The starting design was an antibody Fv seated on a helix-hairpin-helix DNA-binding motif class 1 domain-containing protein from Rubritalea. All structures and binding effects here came from computation, not measurement.

Target: MALDSNKVITESISINTSSRDELMQLPGIGETTANAIIEGRPFKLVTDITKVRGIGPKTLEKLKPYITL

Starting design: VH: QVQLVQSGAEVKKPGASVKVSCKASGYIDDSYSMHWVRQAPGQGLEWIGEFVPYNDALNYNEKFKSKATMTVDTSTNTAYMELSSLRSEDTAVYYCASLPYDEDVDQGLYWGQGTLVTVSS VL: DIQMTQSPSSLSASVGDRVTITCSASSSVRRLYWYQQKPGKAPKLLIYDASTLESGVPSRFSGSGSGTDYTFTISSLQPEDIATYYCQQDTRVPLTFGQGTKVEIK

Predicted complex (target, then binder):
Amino acid sequence: MALDSNKVITESISINTSSRDELMQLPGIGETTANAIIEGRPFKLVTDITKVRGIGPKTLEKLKPYITL
Amino acid sequence: QVQLVQSGAEVKKPGASVKVSCKASGYIDDSYSMHWVRQAPGQGLEWIGEFVPYNDALNYNEKFKSKATMTVDTSTNTAYMELSSLRSEDTAVYYCASLPYDEDVDQGLYWGQGTLVTVSS
Amino acid sequence: DIQMTQSPSSLSASVGDRVTITCSASSSVRRLYWYQQKPGKAPKLLIYDASTLESGVPSRFSGSGSGTDYTFTISSLQPEDIATYYCQQDTRVPLTFGQGTKVEIK
């Protein structure tokens, strides 16, 4: 499920270590994209997530507040 | 609105190379990638590869990795695809296309008119 | 690779008939496109994201489905709809197309 619009995220989701289910909490990240993130690990920079198909500049902008290495 | 205009038809002998161009006539958002697709006579569509401007990635279909080389000249908004060591089975119409890369893109897909490359003795 | 299988490969129908084309993916896909291609022309986008009509596309065209199974429908076939129709996935490299469905008028 996408994050609740009323919630403030106090905990970052690691693009290198979080589980598929945790990744799927990210806005716009479904099972297929979460699997692709895991397949693309490890990432050296947060912005390297854009090498995952479907994650371009607009999607990255949505993810930035919630993700870390 | 973007228009993709490709170079004209080419006739080549086996073993030669050809370079097809695809010029964009407007702004292409970084959320799109530039693709090359071929269609042999009477056949379906085959994806050759893509260039992703946002991160400079080049993704090739393994089938075409040793055949095709994609480049971009950003100063002229022109994409190029060079086909090497041409064989008769490379005879096809080659299309460029601008397709969404980012999942959040409002959809506007653009195709070039196609470039016929004929390889014959 | 994600294999896209269209059915049927060809069909012949009368003006006014409902036409249905299916597209089956070998694994789940996110966004699915439907194209119309007439001889000598580039493919033309009709439907993106499985069910959304591209601007300017007549409402007789529609799409549905999710996951691995997708359907494209022409509610009332017109003479100008003679073409080959392709589905396409953009979830995983290499991007792949269905083999195409040739639609003809009886």

Numbering runs sequentially along each chain, with HC and LC marking the binder's heavy and light chains. The third HC loop lay along the target's V52 to G56 loop and the following helix. There, HC Y101, D102 and E103 hydrogen-bonded to target backbone, and HC D104 paired with target K62. HC Y54 and N55 met target T50, while further salt bridges joined HC E50 to target R53 and LC R92 to target E39. Each step was built on and compared with the best design so far, called the reference.

## Step 1: HC 100 and 101

Swapping HC P to Y at position 100 and Y to L at position 101 was predicted to be damaging. The proline had only grazed target R53, but HC Y101 had rested against target R53, I55 and G56 and bonded to the backbone of T50, V52 and G54. Leucine lacks tyrosine's ring and hydroxyl, a plausible cost, though no reliable pose emerged and neither swap was isolated.

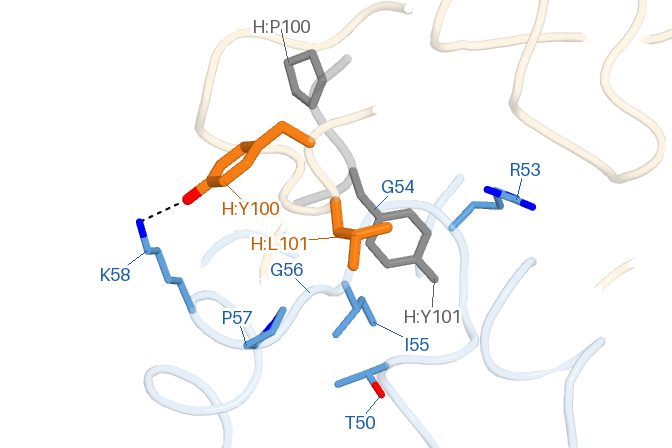
HC P to Y at position 100 and Y to L at position 101 (old side chains gray, new orange), with target T50 and R53 to K58 in blue. Only one of the repeated predictions is pictured each time, with dashes for its possible hydrogen bonds; the discussion ignores those that don't recur across predictions.

## Step 2: HC 50 and LC 91

HC E to K at position 50, with LC T to H at position 91, came out far behind in the prediction. The glutamate had paired with target R53, and the threonine had touched target T32. The variant could not be placed confidently. Repulsion between lysine and arginine is a reasonable guess, but the bulkier histidine may have contributed.

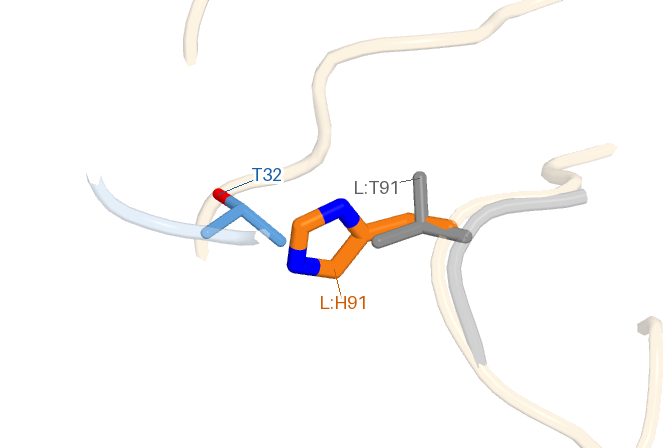
LC T to H at position 91 beside target T32, overlaid on the reference pose.

## Step 3: HC 31 and LC 95

HC S to R at position 31 and LC L to T at position 95 were predicted to be tolerated, leaving the reference unchanged. Arginine reached target P57 and K58 better than serine had, but brought like charges together. Threonine gave up most of leucine's contact with target R53, which gained a salt bridge to LC D90. Gains and losses may have cancelled.

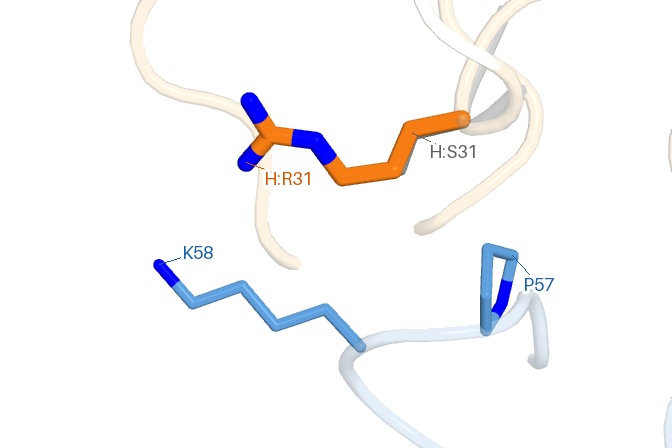
HC S to R at position 31, with target P57 and K58.

## Step 4: HC 100

On its own, HC P to D at position 100 fell behind in the prediction. Proline had hardly met target R53, and the variant gave no dependable pose, so contacts did not explain this. Both variants replacing this proline did worse, suggesting that its rigidity helped shape the loop.

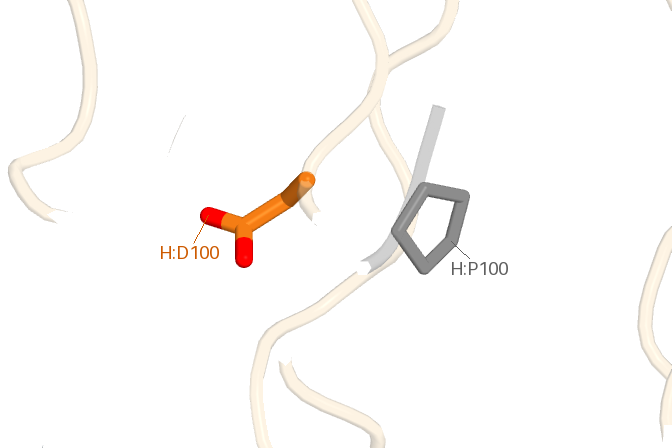
HC P to D at position 100, with no target residue near enough to draw.

## Step 5: HC 54

HC Y to E at position 54 was predicted to be severely damaging. The ring had lain against target T50 and P57. No trustworthy pose was found, but a carboxylate would probably be costly to strip of water against this largely nonpolar patch.

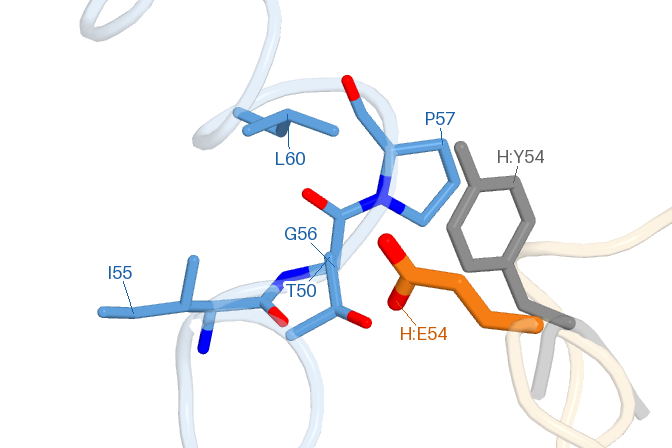
HC Y to E at position 54, overlaid on the reference pose near target T50, P57 and L60.

## Step 6: HC 50 and LC 30

The prediction put HC E to Q at position 50, with LC R to N at position 30, behind the reference. Glutamine reduced the salt bridge with target R53 to a hydrogen bond, although LC D90 picked up a bridge there. Asparagine engaged target T32 and T33, which arginine had only brushed. Meanwhile, HC Y101 lost contacts with target V52 and I55, and LC T91 with target T32. Alongside step 2, this suggested a preference for an acid at HC 50, though neither step isolated it.

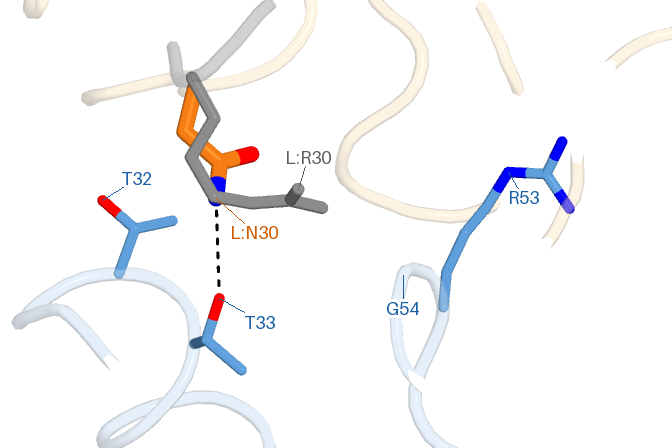
LC R to N at position 30, with target T32, T33, R53 and G54.

## Step 7: HC 105 and LC 92

HC V to I at position 105 plus LC R to M at position 92 was predicted to be damaging. Neither residue at HC 105 held a lasting target contact. Methionine forfeited arginine's salt bridge to target E39 and made nothing in its place, so it seemed the likelier cause.

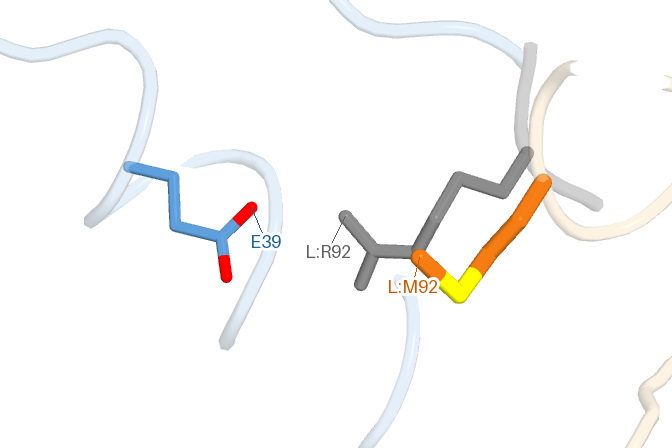
LC R to M at position 92, with target E39.

## Step 8: HC 105 and LC 95

HC V to A at position 105 and LC L to F at position 95 came out about level in the prediction and were not kept. Alanine merely skimmed target K58, and phenylalanine leaned on target R53 as leucine had. With step 3, this suggested some latitude at LC 95.

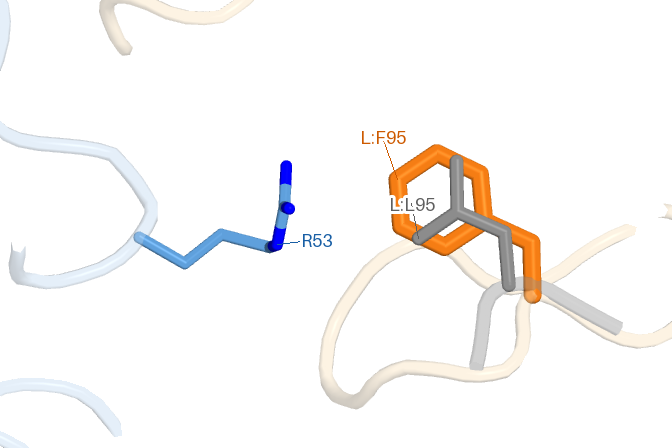
LC L to F at position 95, with target R53.

## Step 9: HC 54 and 104

HC Y to F at position 54 and D to E at position 104 were together predicted to be advantageous, and became the reference. Phenylalanine kept the contacts with target T50 and P57 and added L60, consistent with a nonpolar patch. The longer glutamate lost aspartate's hydrogen bond to target T59, but lay along K58, T59 and K62 and kept the K62 salt bridge. Either swap could have supplied the gain.

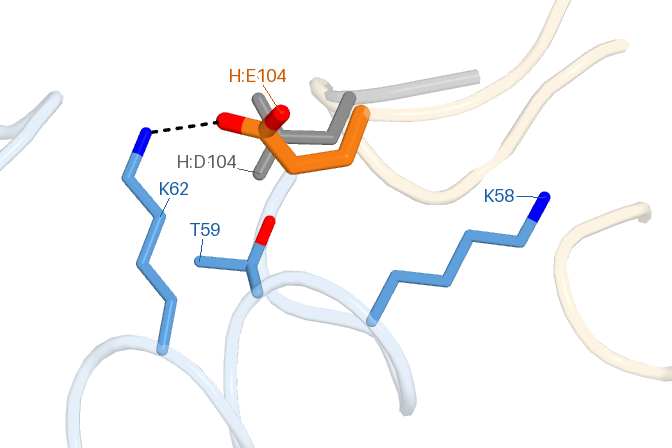
HC D to E at position 104, with target K58, T59 and K62.

## Step 10: HC 31 and 101

Combining HC S to M at position 31 with Y to Q at position 101 left the design far behind in the prediction. No convincing pose remained. The serine had been marginal near target P57 and K58, and its replacement was tolerated in step 3. Suspicion therefore fell on losing the tyrosine, whose broad coverage of the target loop glutamine was unlikely to match.

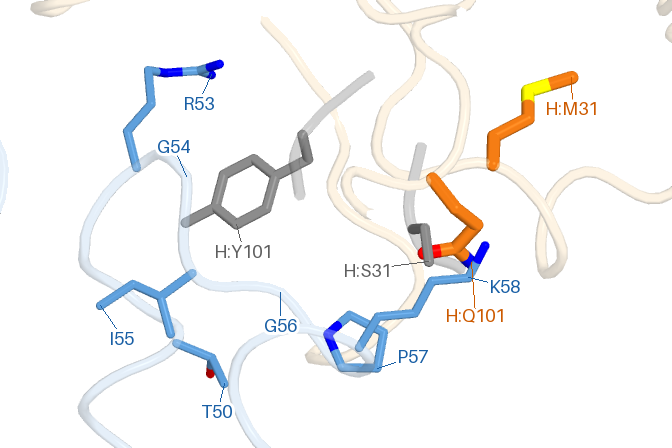
HC S to M at position 31 and Y to Q at position 101, overlaid on the reference pose with target T50 and R53 to K58.

## Step 11: HC 103 and LC 91

HC E to D at position 103, with LC T to N at position 91, came out ahead in the prediction, and both were carried forward. Their own contacts were unchanged: HC 103 held target G54 backbone to backbone, and LC 91 grazed target T32 and R53. Elsewhere, LC D90 gained a salt bridge to target R53 and LC R30 settled against target T32, while HC Y101, HC D102 and LC L95 each lost a contact. The benefit may have been indirect, through a small shift in seating.

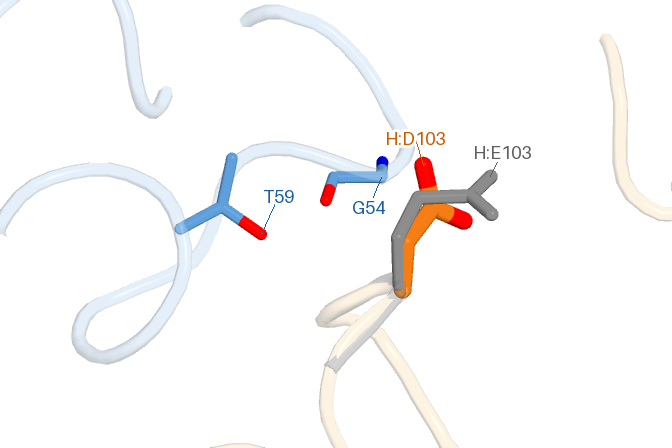
HC E to D at position 103, with target G54 and T59.

## Step 12: HC 54

The single swap of HC F to V at position 54 was predicted to be advantageous and gave a new reference. Valine covered target T50 and P57 as phenylalanine had, and a salt bridge from HC D29 to target K58 disappeared, so the contacts did not explain the gain. The patch apparently suited a hydrophobic side chain without needing a ring.

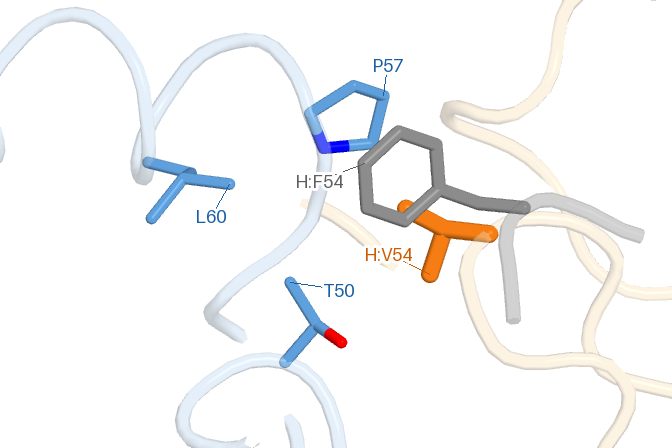
HC F to V at position 54, with target T50, P57 and L60.

## Step 13: HC 104 and LC 32

HC E to T at position 104 and LC L to F at position 32 were predicted to be tolerated, and the reference stood. Threonine still touched target K62 but lost the salt bridge and the packing against K58 and T59. LC 32 made no persistent target contact either way. The bridge thus appeared dispensable here.

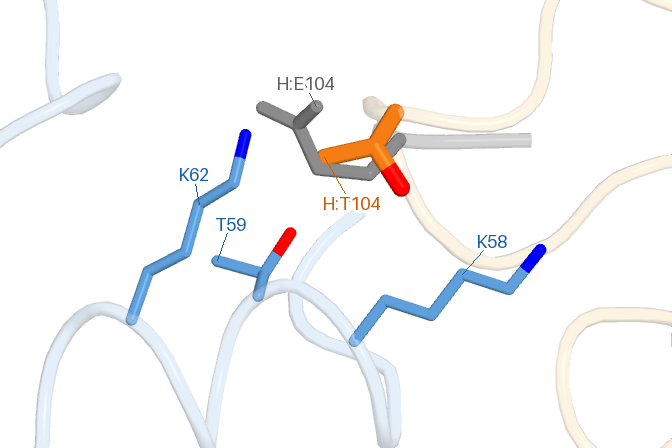
HC E to T at position 104, with target K58, T59 and K62.

## Step 14: HC 103 and 104

Reverting HC D to E at position 103, together with E to T at position 104, came out behind in the prediction. The backbone bond to target G54 survived, but threonine scarcely reached target K58, T59 and K62, and LC R30 let go of target T32 and T33. Since threonine had been tolerated in step 13, the longer acid at HC 103, or the combination, was probably responsible.

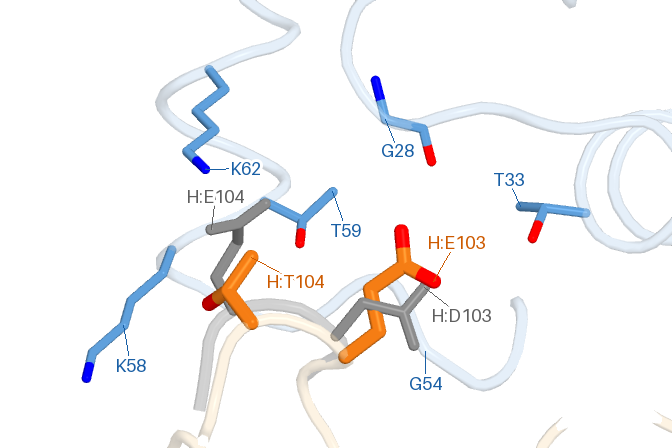
HC D to E at position 103 and E to T at position 104, with target T33, G54, K58, T59 and K62.

## Step 15: HC 56 and 104

HC D to G at position 56, with E to T at position 104, made little predicted difference and was not adopted. HC 56 had no stable target contact before or after. Threonine hydrogen-bonded to target T59 and K62, and HC D29 regained its bridge to target K58, perhaps offsetting the lost charge pair with K62.

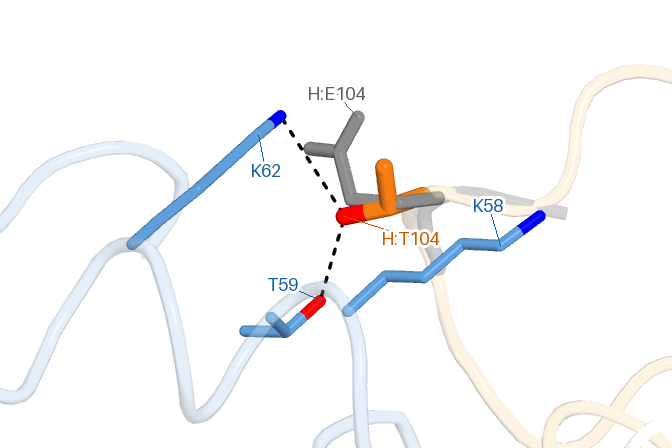
HC E to T at position 104 beside target K58, T59 and K62.

## The resulting design

The best design came from step 12 and finished far ahead of the start in the prediction, with a confidently modelled interface. It carried HC V54, D103 and E104, plus LC N91.

Final design: VH: QVQLVQSGAEVKKPGASVKVSCKASGYIDDSYSMHWVRQAPGQGLEWIGEFVPVNDALNYNEKFKSKATMTVDTSTNTAYMELSSLRSEDTAVYYCASLPYDDEVDQGLYWGQGTLVTVSS VL: DIQMTQSPSSLSASVGDRVTITCSASSSVRRLYWYQQKPGKAPKLLIYDASTLESGVPSRFSGSGSGTDYTFTISSLQPEDIATYYCQQDNRVPLTFGQGTKVEIK

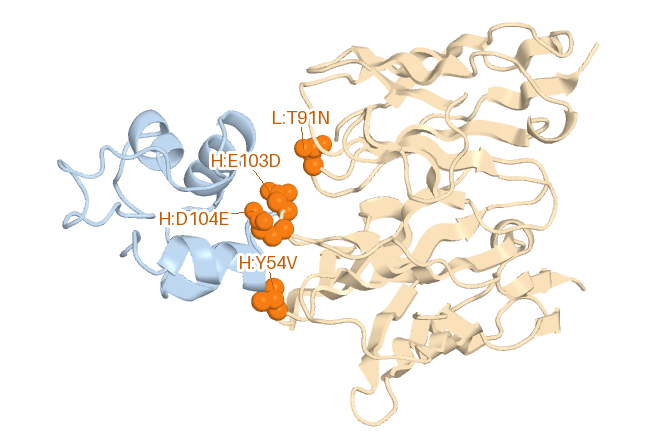
The whole final complex, with the target pale blue, the binder pale orange and side chains that differ from the start as orange spheres.

Against this target, the predictions favored a binder that gripped the backbone from T50 to T59, using tyrosine at HC 101 and aspartates at HC 102 (never varied) and HC 103, with proline at HC 100 probably setting their shape. They preferred a hydrophobic residue at HC 54 against target T50 and P57, valine being the best tried. Paired swaps pointed to an acid at HC 50 for target R53 and arginine at LC 92 for target E39, whereas HC 104 accepted glutamate or, beside HC D103, threonine. The changes to avoid were an acid at HC 54, replacement of HC P100 or Y101, and loss of the charges facing target R53 and E39.